# Mutations in an antibody Fv against the thioesterase YigI

The target, the medium/long-chain acyl-CoA thioesterase YigI from Pseudomonadota: MNEALNPPSLAEAVNAKGFTKAAGFRIVTVQPGYAEVALPRRDDLLQFFGHFHGGVITALADQAAGIAVTSQLPKGRIGVTVELKINFMEPARGAELVARAKTLKMSGSIGVATVEIFSKDGISETLCAFCTATMRGLDLPTEFR

The starting Fv: VH: QVQLQESGPGLVKPSETLSLTCTVSGFSVKDYENHWVRQAPGKGLEWLGLIGTDGKTAYNTPFTSRLTISVDTSKNQFSLKLSSVTAADTAVYYCARSDLGAFDHWGQGTLVTVSS VL: EIVLTQSPDFQSVTPKEKVTITCRASQSVYTNLHWYQQKPDQSPKLLIKHASELESGIPSRFSGSGSGTDFTLTINSLEAEDAATYYCQQGDEVPYTFGQGTKLEIK

Folding the sequences together gives this model.
Amino acid sequence: MNEALNPPSLAEAVNAKGFTKAAGFRIVTVQPGYAEVALPRRDDLLQFFGHFHGGVITALADQAAGIAVTSQLPKGRIGVTVELKINFMEPARGAELVARAKTLKMSGSIGVATVEIFSKDGISETLCAFCTATMRGLDLPTEFR
Amino acid sequence: QVQLQESGPGLVKPSETLSLTCTVSGFSVKDYENHWVRQAPGKGLEWLGLIGTDGKTAYNTPFTSRLTISVDTSKNQFSLKLSSVTAADTAVYYCARSDLGAFDHWGQGTLVTVSS
Amino acid sequence: EIVLTQSPDFQSVTPKEKVTITCRASQSVYTNLHWYQQKPDQSPKLLIKHASELESGIPSRFSGSGSGTDFTLTINSLEAEDAATYYCQQGDEVPYTFGQGTKLEIK
Repeated sequence: MNEALNPPSLAEAVNAKGFTKAAGFRIVTVQPGYAEVALPRRDDLLQFFGHFHGGVITALADQAAGIAVTSQLPKGRIGVTVELKINFMEPARGAELVARAKTLKMSGSIGVATVEIFSKDGISETLCAFCTATMRGLDLPTEFR
Repeated sequence: QVQLQESGPGLVKPSETLSLTCTVSGFSVKDYENHWVRQAPGKGLEWLGLIGTDGKTAYNTPFTSRLTISVDTSKNQFSLKLSSVTAADTAVYYCARSDLGAFDHWGQGTLVTVSS
Repeated sequence: EIVLTQSPDFQSVTPKEKVTITCRASQSVYTNLHWYQQKPDQSPKLLIKHASELESGIPSRFSGSGSGTDFTLTINSLEAEDAATYYCQQGDEVPYTFGQGTKLEIK
């Protein structure tokens, strides 16, 4: 039995600051080894002819992977990105992006996750990108412990 | 030109099934979410349900037990079946397409009267 | 279910006046709020999408504003042909819903 894992409330606290707050990422679900993060459409998130920008999709995938891995780290540690690869497969034309991240493997402080990113319009979802990420666990700064 | 056109019987007997077809042109039915909306005489608009680009459906809560929406991509059509109708189902029925949640194109509407 | 409440229910107006119709949502729909015009015996016609975006072919006297829960449709200089019933609709989540409608009549 390892030490207690990070609570879902840590993900909310981290998401509420800095870039992720400014970007408008919304945490839908956090469970051990799983995260779902959504991003509603806004004009400033779009590339020049009206699809979600590839950089925005990538940032959402990174956040979801980080939350998924962090949920399986001991309390007081956070996953930071070592490597991330993303493939864009379909245009992201919908009203919302939804990233669904799953931790595939934890090996000490190293976590590997996959992220599926969907473009959602109404009830219709299109898998628009797929991501693999390697995360490394580091100690949180004292003020967040 | 994007067009939607409802077709089907205008008179249906109580307890029977109301069946309508929407024929679309100017777009492929599989590329957009497609909807049924109705309007009882003198009343407002009521969303009934949709069929999505992956064939999944969503129905408004009062209709979940009676409503079926289906698609025939080879004919570029989608259809409505509403079972066990009563006089309360008398309305003009519209088919419509949505894009990012807005109904940008509508059929002309067809009046269906439920009467003995 | 998201309830949309329009105000007023009815309005009798003189041509060339400015008309304002409001729509209030029971929860945030962000900018997923759309406006339709329906004339007697016709299907609805999209006027404004996404709160403020004028649909192609719609006269510039129509405009929309708002976000979250409070939205406004404005007709800056009413013309006789604008006599109709106006509806707001949210496209944020199923079941999609409409406001109860606002009927405009010409004096």

The site centred on three YigI loops, around Arg41, Arg93 and Ile123. The binder's heavy chain (HC) made most of the starting contacts: HC Glu33 hydrogen-bonded to target Ser124 and the Ile123 backbone, while HC Leu100 lay against target Arg41, Gly94 and Ala95. HC Leu50, HC Ala58 and light-chain (LC) Val94 gathered around target Ile123.

Numbering is sequential along each chain, and residues without HC or LC belong to YigI. All structures and outcomes here were computed, and none was tested experimentally.

## LC T31E

My read on LC T31E was a predicted gain in affinity, and it became the current lead. Neither threonine nor glutamate at this CDR-L1 position held a steady contact with YigI, so the contacts did not explain the gain.

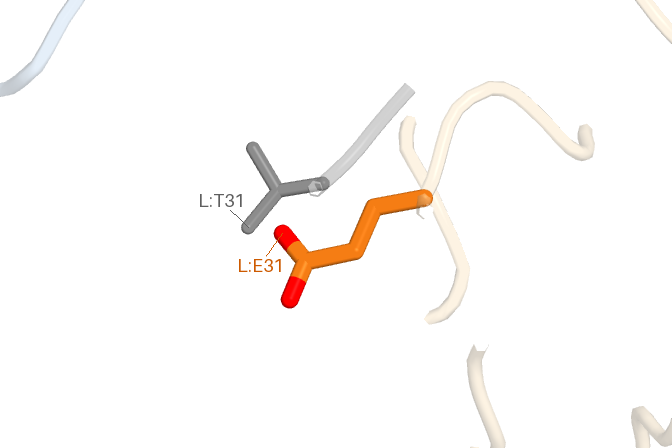
LC T31E, with the old side chain gray and the new orange; target residues, blue in other close-ups, are too distant to be drawn. Each close-up shows one of several predicted models, with close polar atoms joined by dashes; some don't hold up in repeat predictions, and the text doesn't count them.

## LC D92L

With LC D92L introduced, the computed verdict for binding was essentially no change, and the mutation was left behind. Neither side chain engaged the target from this CDR-L3 position. Contacts appeared elsewhere, including a salt bridge from HC Asp99 to Arg93, without evident benefit.

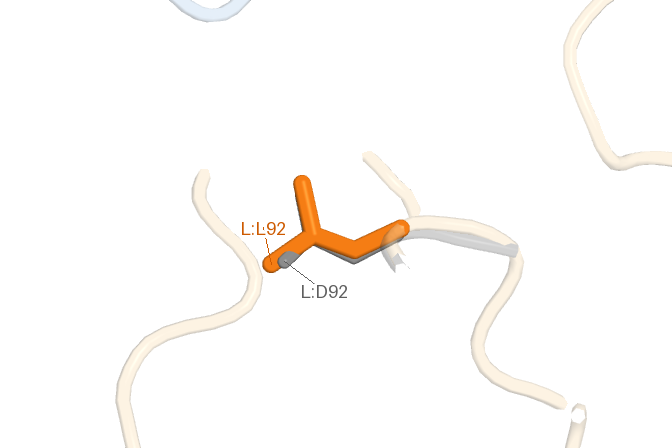
LC D92L, with the old binder laid onto the new pose and no target residue near enough to draw.

## HC L100Q

Against the current lead, HC L100Q kept predicted affinity near baseline, so the lead stood. In CDR-H3, leucine had packed against Arg41, Gly94 and Ala95. Glutamine hydrogen-bonded to Arg41 and the Arg93 backbone, lay against Arg93 and Gly94, and kept the main-chain bond to Asp121. It looked like an even trade of hydrophobic for polar contact.

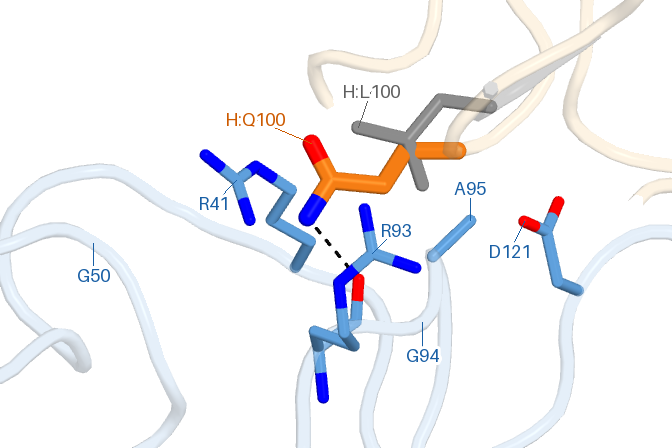
HC L100Q among target Arg41, Arg93, Gly94, Ala95 and Asp121.

## HC Y32W and HC E33S

Introduced together, HC Y32W and E33S severely compromised modelled affinity and were dropped. In CDR-H1, HC Tyr32 had only grazed Arg93, whereas HC Glu33 had hydrogen-bonded to Ile123 and Ser124. The variant could not be placed reliably on YigI. Serine was perhaps too short to keep those bonds, though the bulky tryptophan may also have mattered.

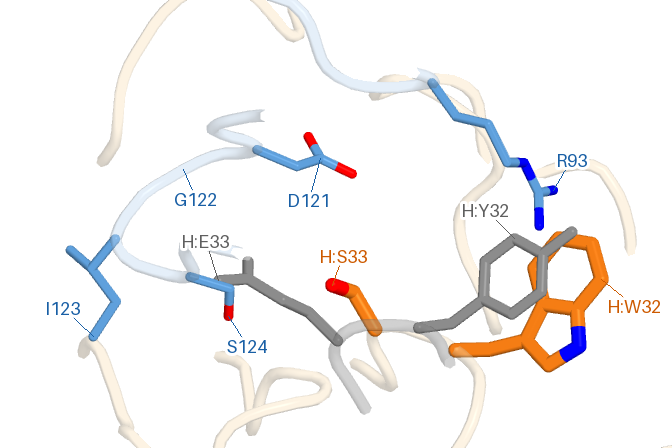
HC Y32W and E33S with target Arg93 and Asp121 through Ser124.

## HC L100Q and LC N32L

I read HC L100Q with LC N32L as a gain in predicted affinity, and both entered the current lead. In CDR-L1, leucine reached Ala95, where asparagine had made no lasting contact. HC Gln100 again bonded to the Arg93 backbone, and this time also touched Ala95. Since HC L100Q alone had been neutral, the added leucine made the difference, plausibly by covering the alanine's methyl group. Whether it needed the glutamine was untested.

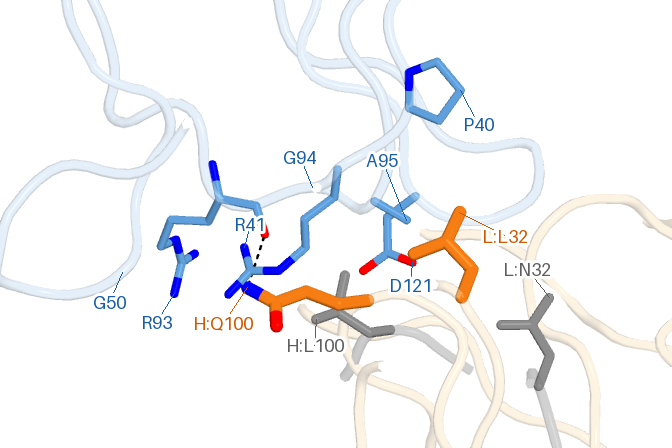
HC L100Q and LC N32L with target Pro40, Arg41, Arg93, Gly94, Ala95 and Asp121.

## LC E53N

For LC E53N, the computed verdict was improved binding, and the mutation was carried forward. This CDR-L2 glutamate had merely brushed Arg41, while asparagine hydrogen-bonded to Asp43. A neutral amide can donate a hydrogen bond to a carboxylate, which probably suited this spot. The gain came even though LC Glu31 now sat near the like-charged Asp43 and HC Gln100 lost its packing against Arg93 and Gly94.

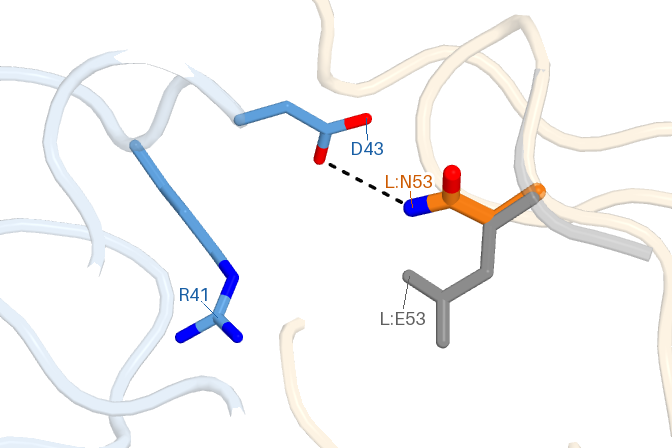
LC E53N with target Arg41 and Asp43.

## LC N53F and LC Y96L

Relative to the current lead, LC N53F with Y96L sharply lowered predicted affinity, and neither was kept. No dependable binding mode emerged. Phenylalanine could not have supplied the asparagine's hydrogen bond to Asp43. LC Tyr96 in CDR-L3 had scarcely touched Gly122 but may have supported neighbouring loops, so either mutation could have been responsible.

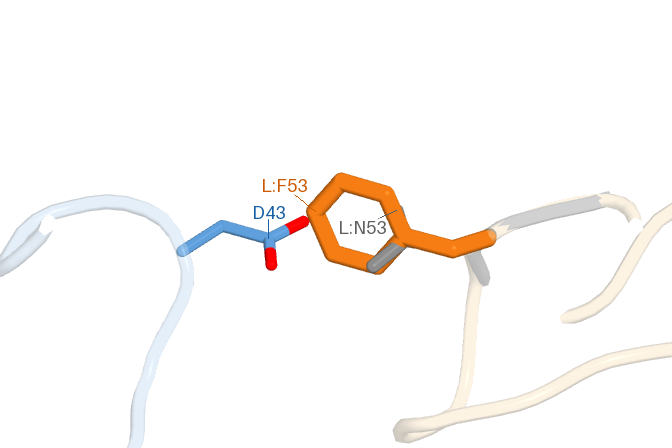
LC N53F beside target Asp43, with the variant laid onto the earlier pose.

## HC D99Y and LC S52Y

Together, HC D99Y and LC S52Y gave an improved modelled affinity, and this variant became the current lead. HC Asp99 in CDR-H3 had formed a salt bridge with Arg93 but also sat close to Asp121; tyrosine only skimmed both. In CDR-L2, LC Tyr52 rested against Asp43, where serine had held no contact, and LC Glu31 no longer sat near that aspartate. Relief of charge repulsion may have outweighed the lost salt bridge, but neither mutation was tested alone.

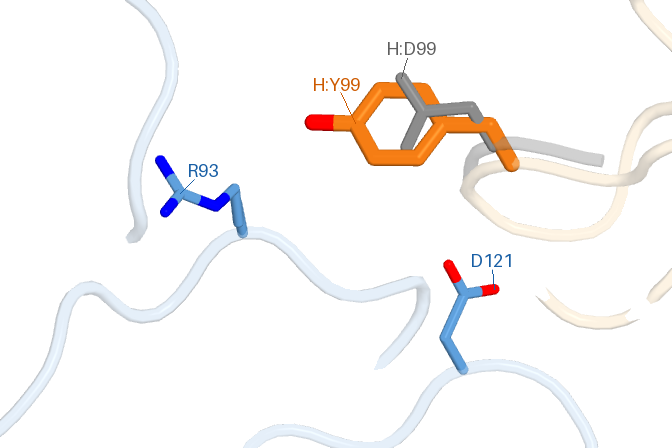
HC D99Y with target Arg93 and Asp121.

## HC L50Y and LC N53H

My read on HC L50Y with LC N53H was a large predicted loss of affinity, and the lead stood. HC Leu50 in CDR-H2 had packed against Ile123 and LC Asn53 had bonded to Asp43, but the variant's placement was uncertain. Tyrosine might have crowded Ile123, or histidine might have missed the amide's bonding geometry.

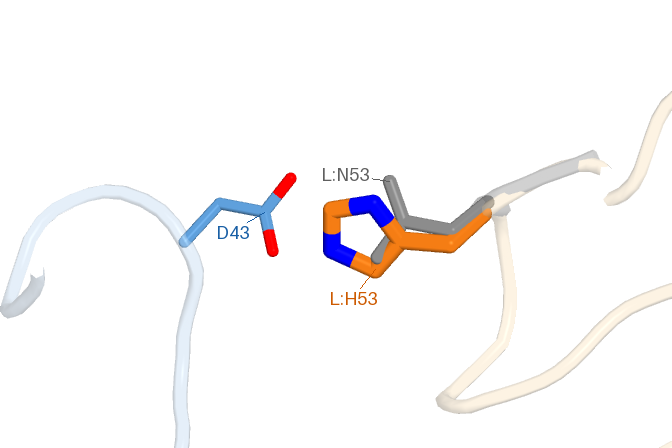
LC N53H beside target Asp43, with the variant superposed on the earlier pose.

## HC E33Q and HC Q100I

With HC E33Q and Q100I introduced, the computed verdict was badly impaired binding, and both were discarded. There was no trustworthy complex to inspect. Losing the HC Glu33 carboxylate may have weakened its hydrogen bonds to Ile123 and Ser124. Branched, nonpolar isoleucine also had no way to replace the HC Gln100 side-chain bond to the Arg93 backbone. The effects could not be separated.

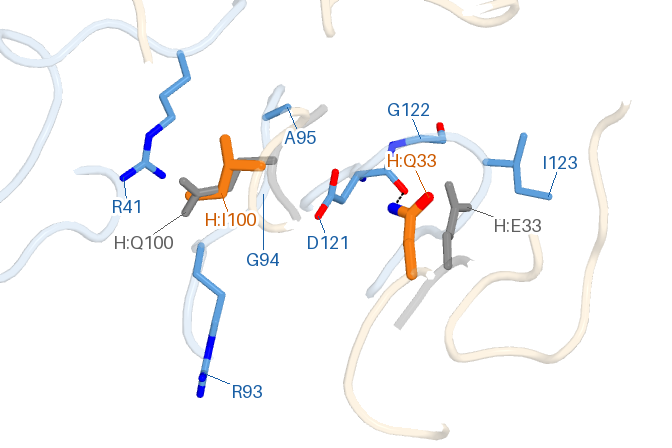
HC E33Q and Q100I with target Arg41, Arg93 through Ala95, and Asp121 through Ile123.

## LC Y30N and LC E31D

With the current lead as baseline, LC Y30N and E31D greatly lowered predicted affinity and were not retained. LC Tyr30 had hydrogen-bonded to Arg26 and leaned on Pro40, whereas asparagine hardly reached the proline. LC Glu31 had by now settled against Arg42, a contact aspartate lacked. Both shorter side chains apparently cost CDR-L1 its reach, and new LC packing against Arg41, Ala95 and Ile123 did not compensate.

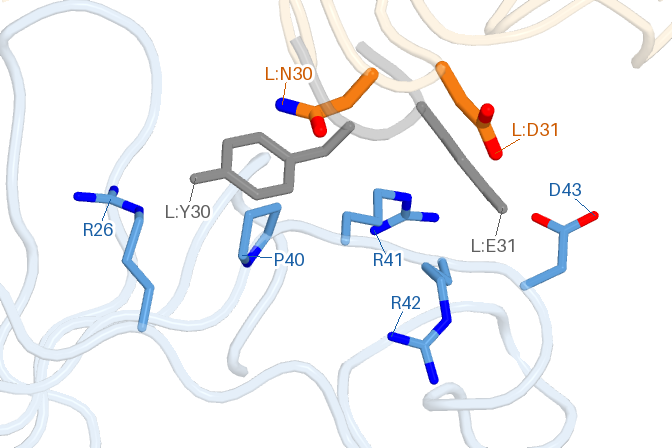
LC Y30N and E31D with target Arg26 and Pro40 through Asp43.

## HC Q100W

Introduced alone, HC Q100W left modelled affinity severely compromised and was dropped. Glutamine had lain against Arg41 while bonding to the Arg93 backbone; with tryptophan, the Fv found no convincing position. Since both leucine and glutamine were tolerated here, I suspected the rigid indole was too large.

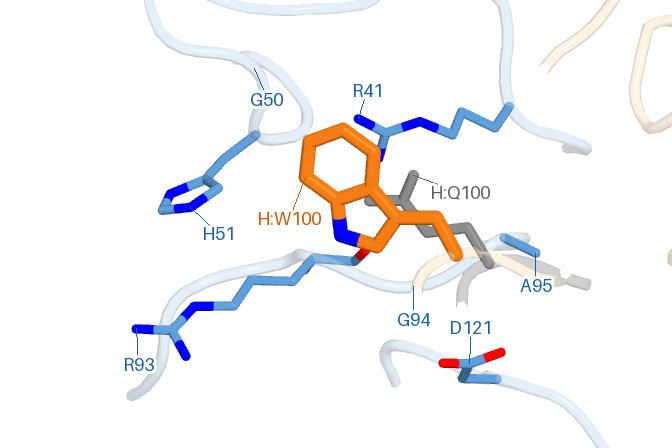
HC Q100W among target Arg41, Gly50, His51, Arg93 through Ala95, and Asp121.

## LC Y52R

I read LC Y52R as making no real difference to predicted affinity, and the tyrosine stayed. Arginine gave up the packing against Asp43 and, despite its opposite charge, formed no stable salt bridge. That suggested the tyrosine's contact was dispensable.

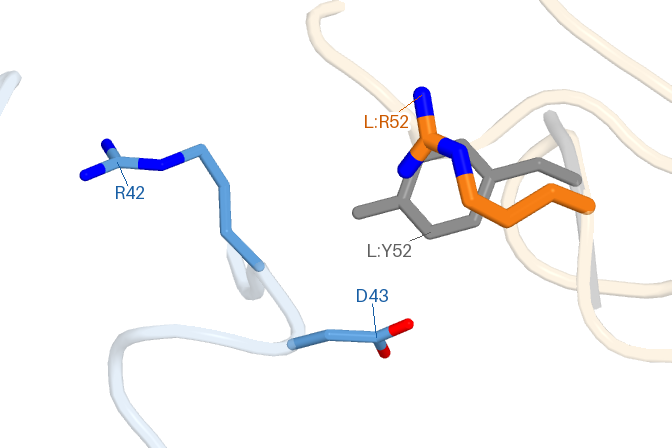
LC Y52R with target Arg42 and Asp43.

## HC G52Q and LC Y30D

For HC G52Q with LC Y30D, the computed verdict was much weaker binding, and neither was kept. The complex was too uncertain to interpret. HC Gly52 in CDR-H2 had just touched Ser124, perhaps leaving little room for a side chain. Aspartate removed the LC Tyr30 side chain that had met Pro40 and Arg26. Either could have caused the loss.

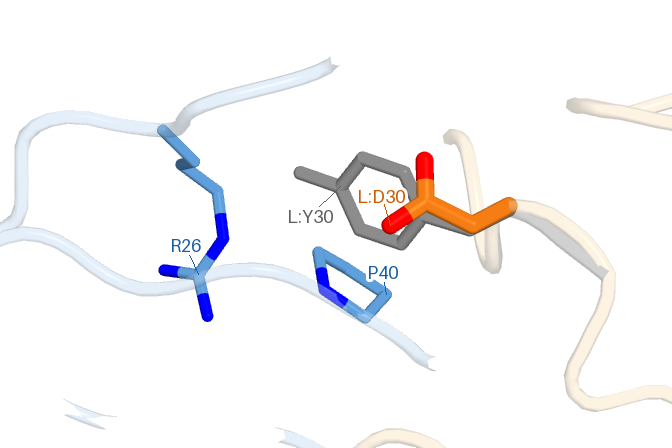
LC Y30D with target Arg26 and Pro40, the variant laid onto the earlier pose.

## What YigI wants from a binder

The best design of the series: VH: QVQLQESGPGLVKPSETLSLTCTVSGFSVKDYENHWVRQAPGKGLEWLGLIGTDGKTAYNTPFTSRLTISVDTSKNQFSLKLSSVTAADTAVYYCARSYQGAFDHWGQGTLVTVSS VL: EIVLTQSPDFQSVTPKEKVTITCRASQSVYELLHWYQQKPDQSPKLLIKHAYNLESGIPSRFSGSGSGTDFTLTINSLEAEDAATYYCQQGDEVPYTFGQGTKLEIK

It carried HC D99Y and L100Q with LC T31E, N32L, S52Y and E53N. It was predicted to bind far better than the start, with a confidently modelled interface.

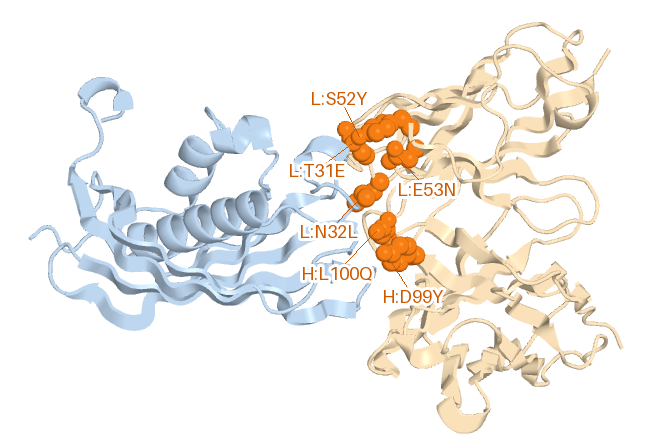
The whole final complex, with YigI pale blue, the Fv pale orange and side chains that differ from the start as orange spheres.

At the Ile123 loop, the predictions favored keeping HC Glu33 and HC Thr53 for hydrogen bonds, with aliphatic HC Leu50 and HC Ala58 for packing. HC position 100 suited a medium-sized side chain, glutamine or leucine, with its backbone and that of HC Gly101 bonding to Asp121.

On the light chain, they favored aromatic LC Tyr30 against Pro40 and Arg26, the long LC Glu31 beside Arg42, and the neutral amide of LC Asn53 facing Asp43. Hydrophobic LC Leu32 helped too, although its Ala95 contact did not persist.

The predictions argued against tryptophan at HC position 100 and glutamate at LC position 53. More tentatively, because the mutations came in pairs, they disfavored replacing HC Glu33, enlarging HC Leu50 or HC Gly52, keeping an acid at HC position 99, shortening LC Tyr30 or LC Glu31, and putting a ring at LC position 53.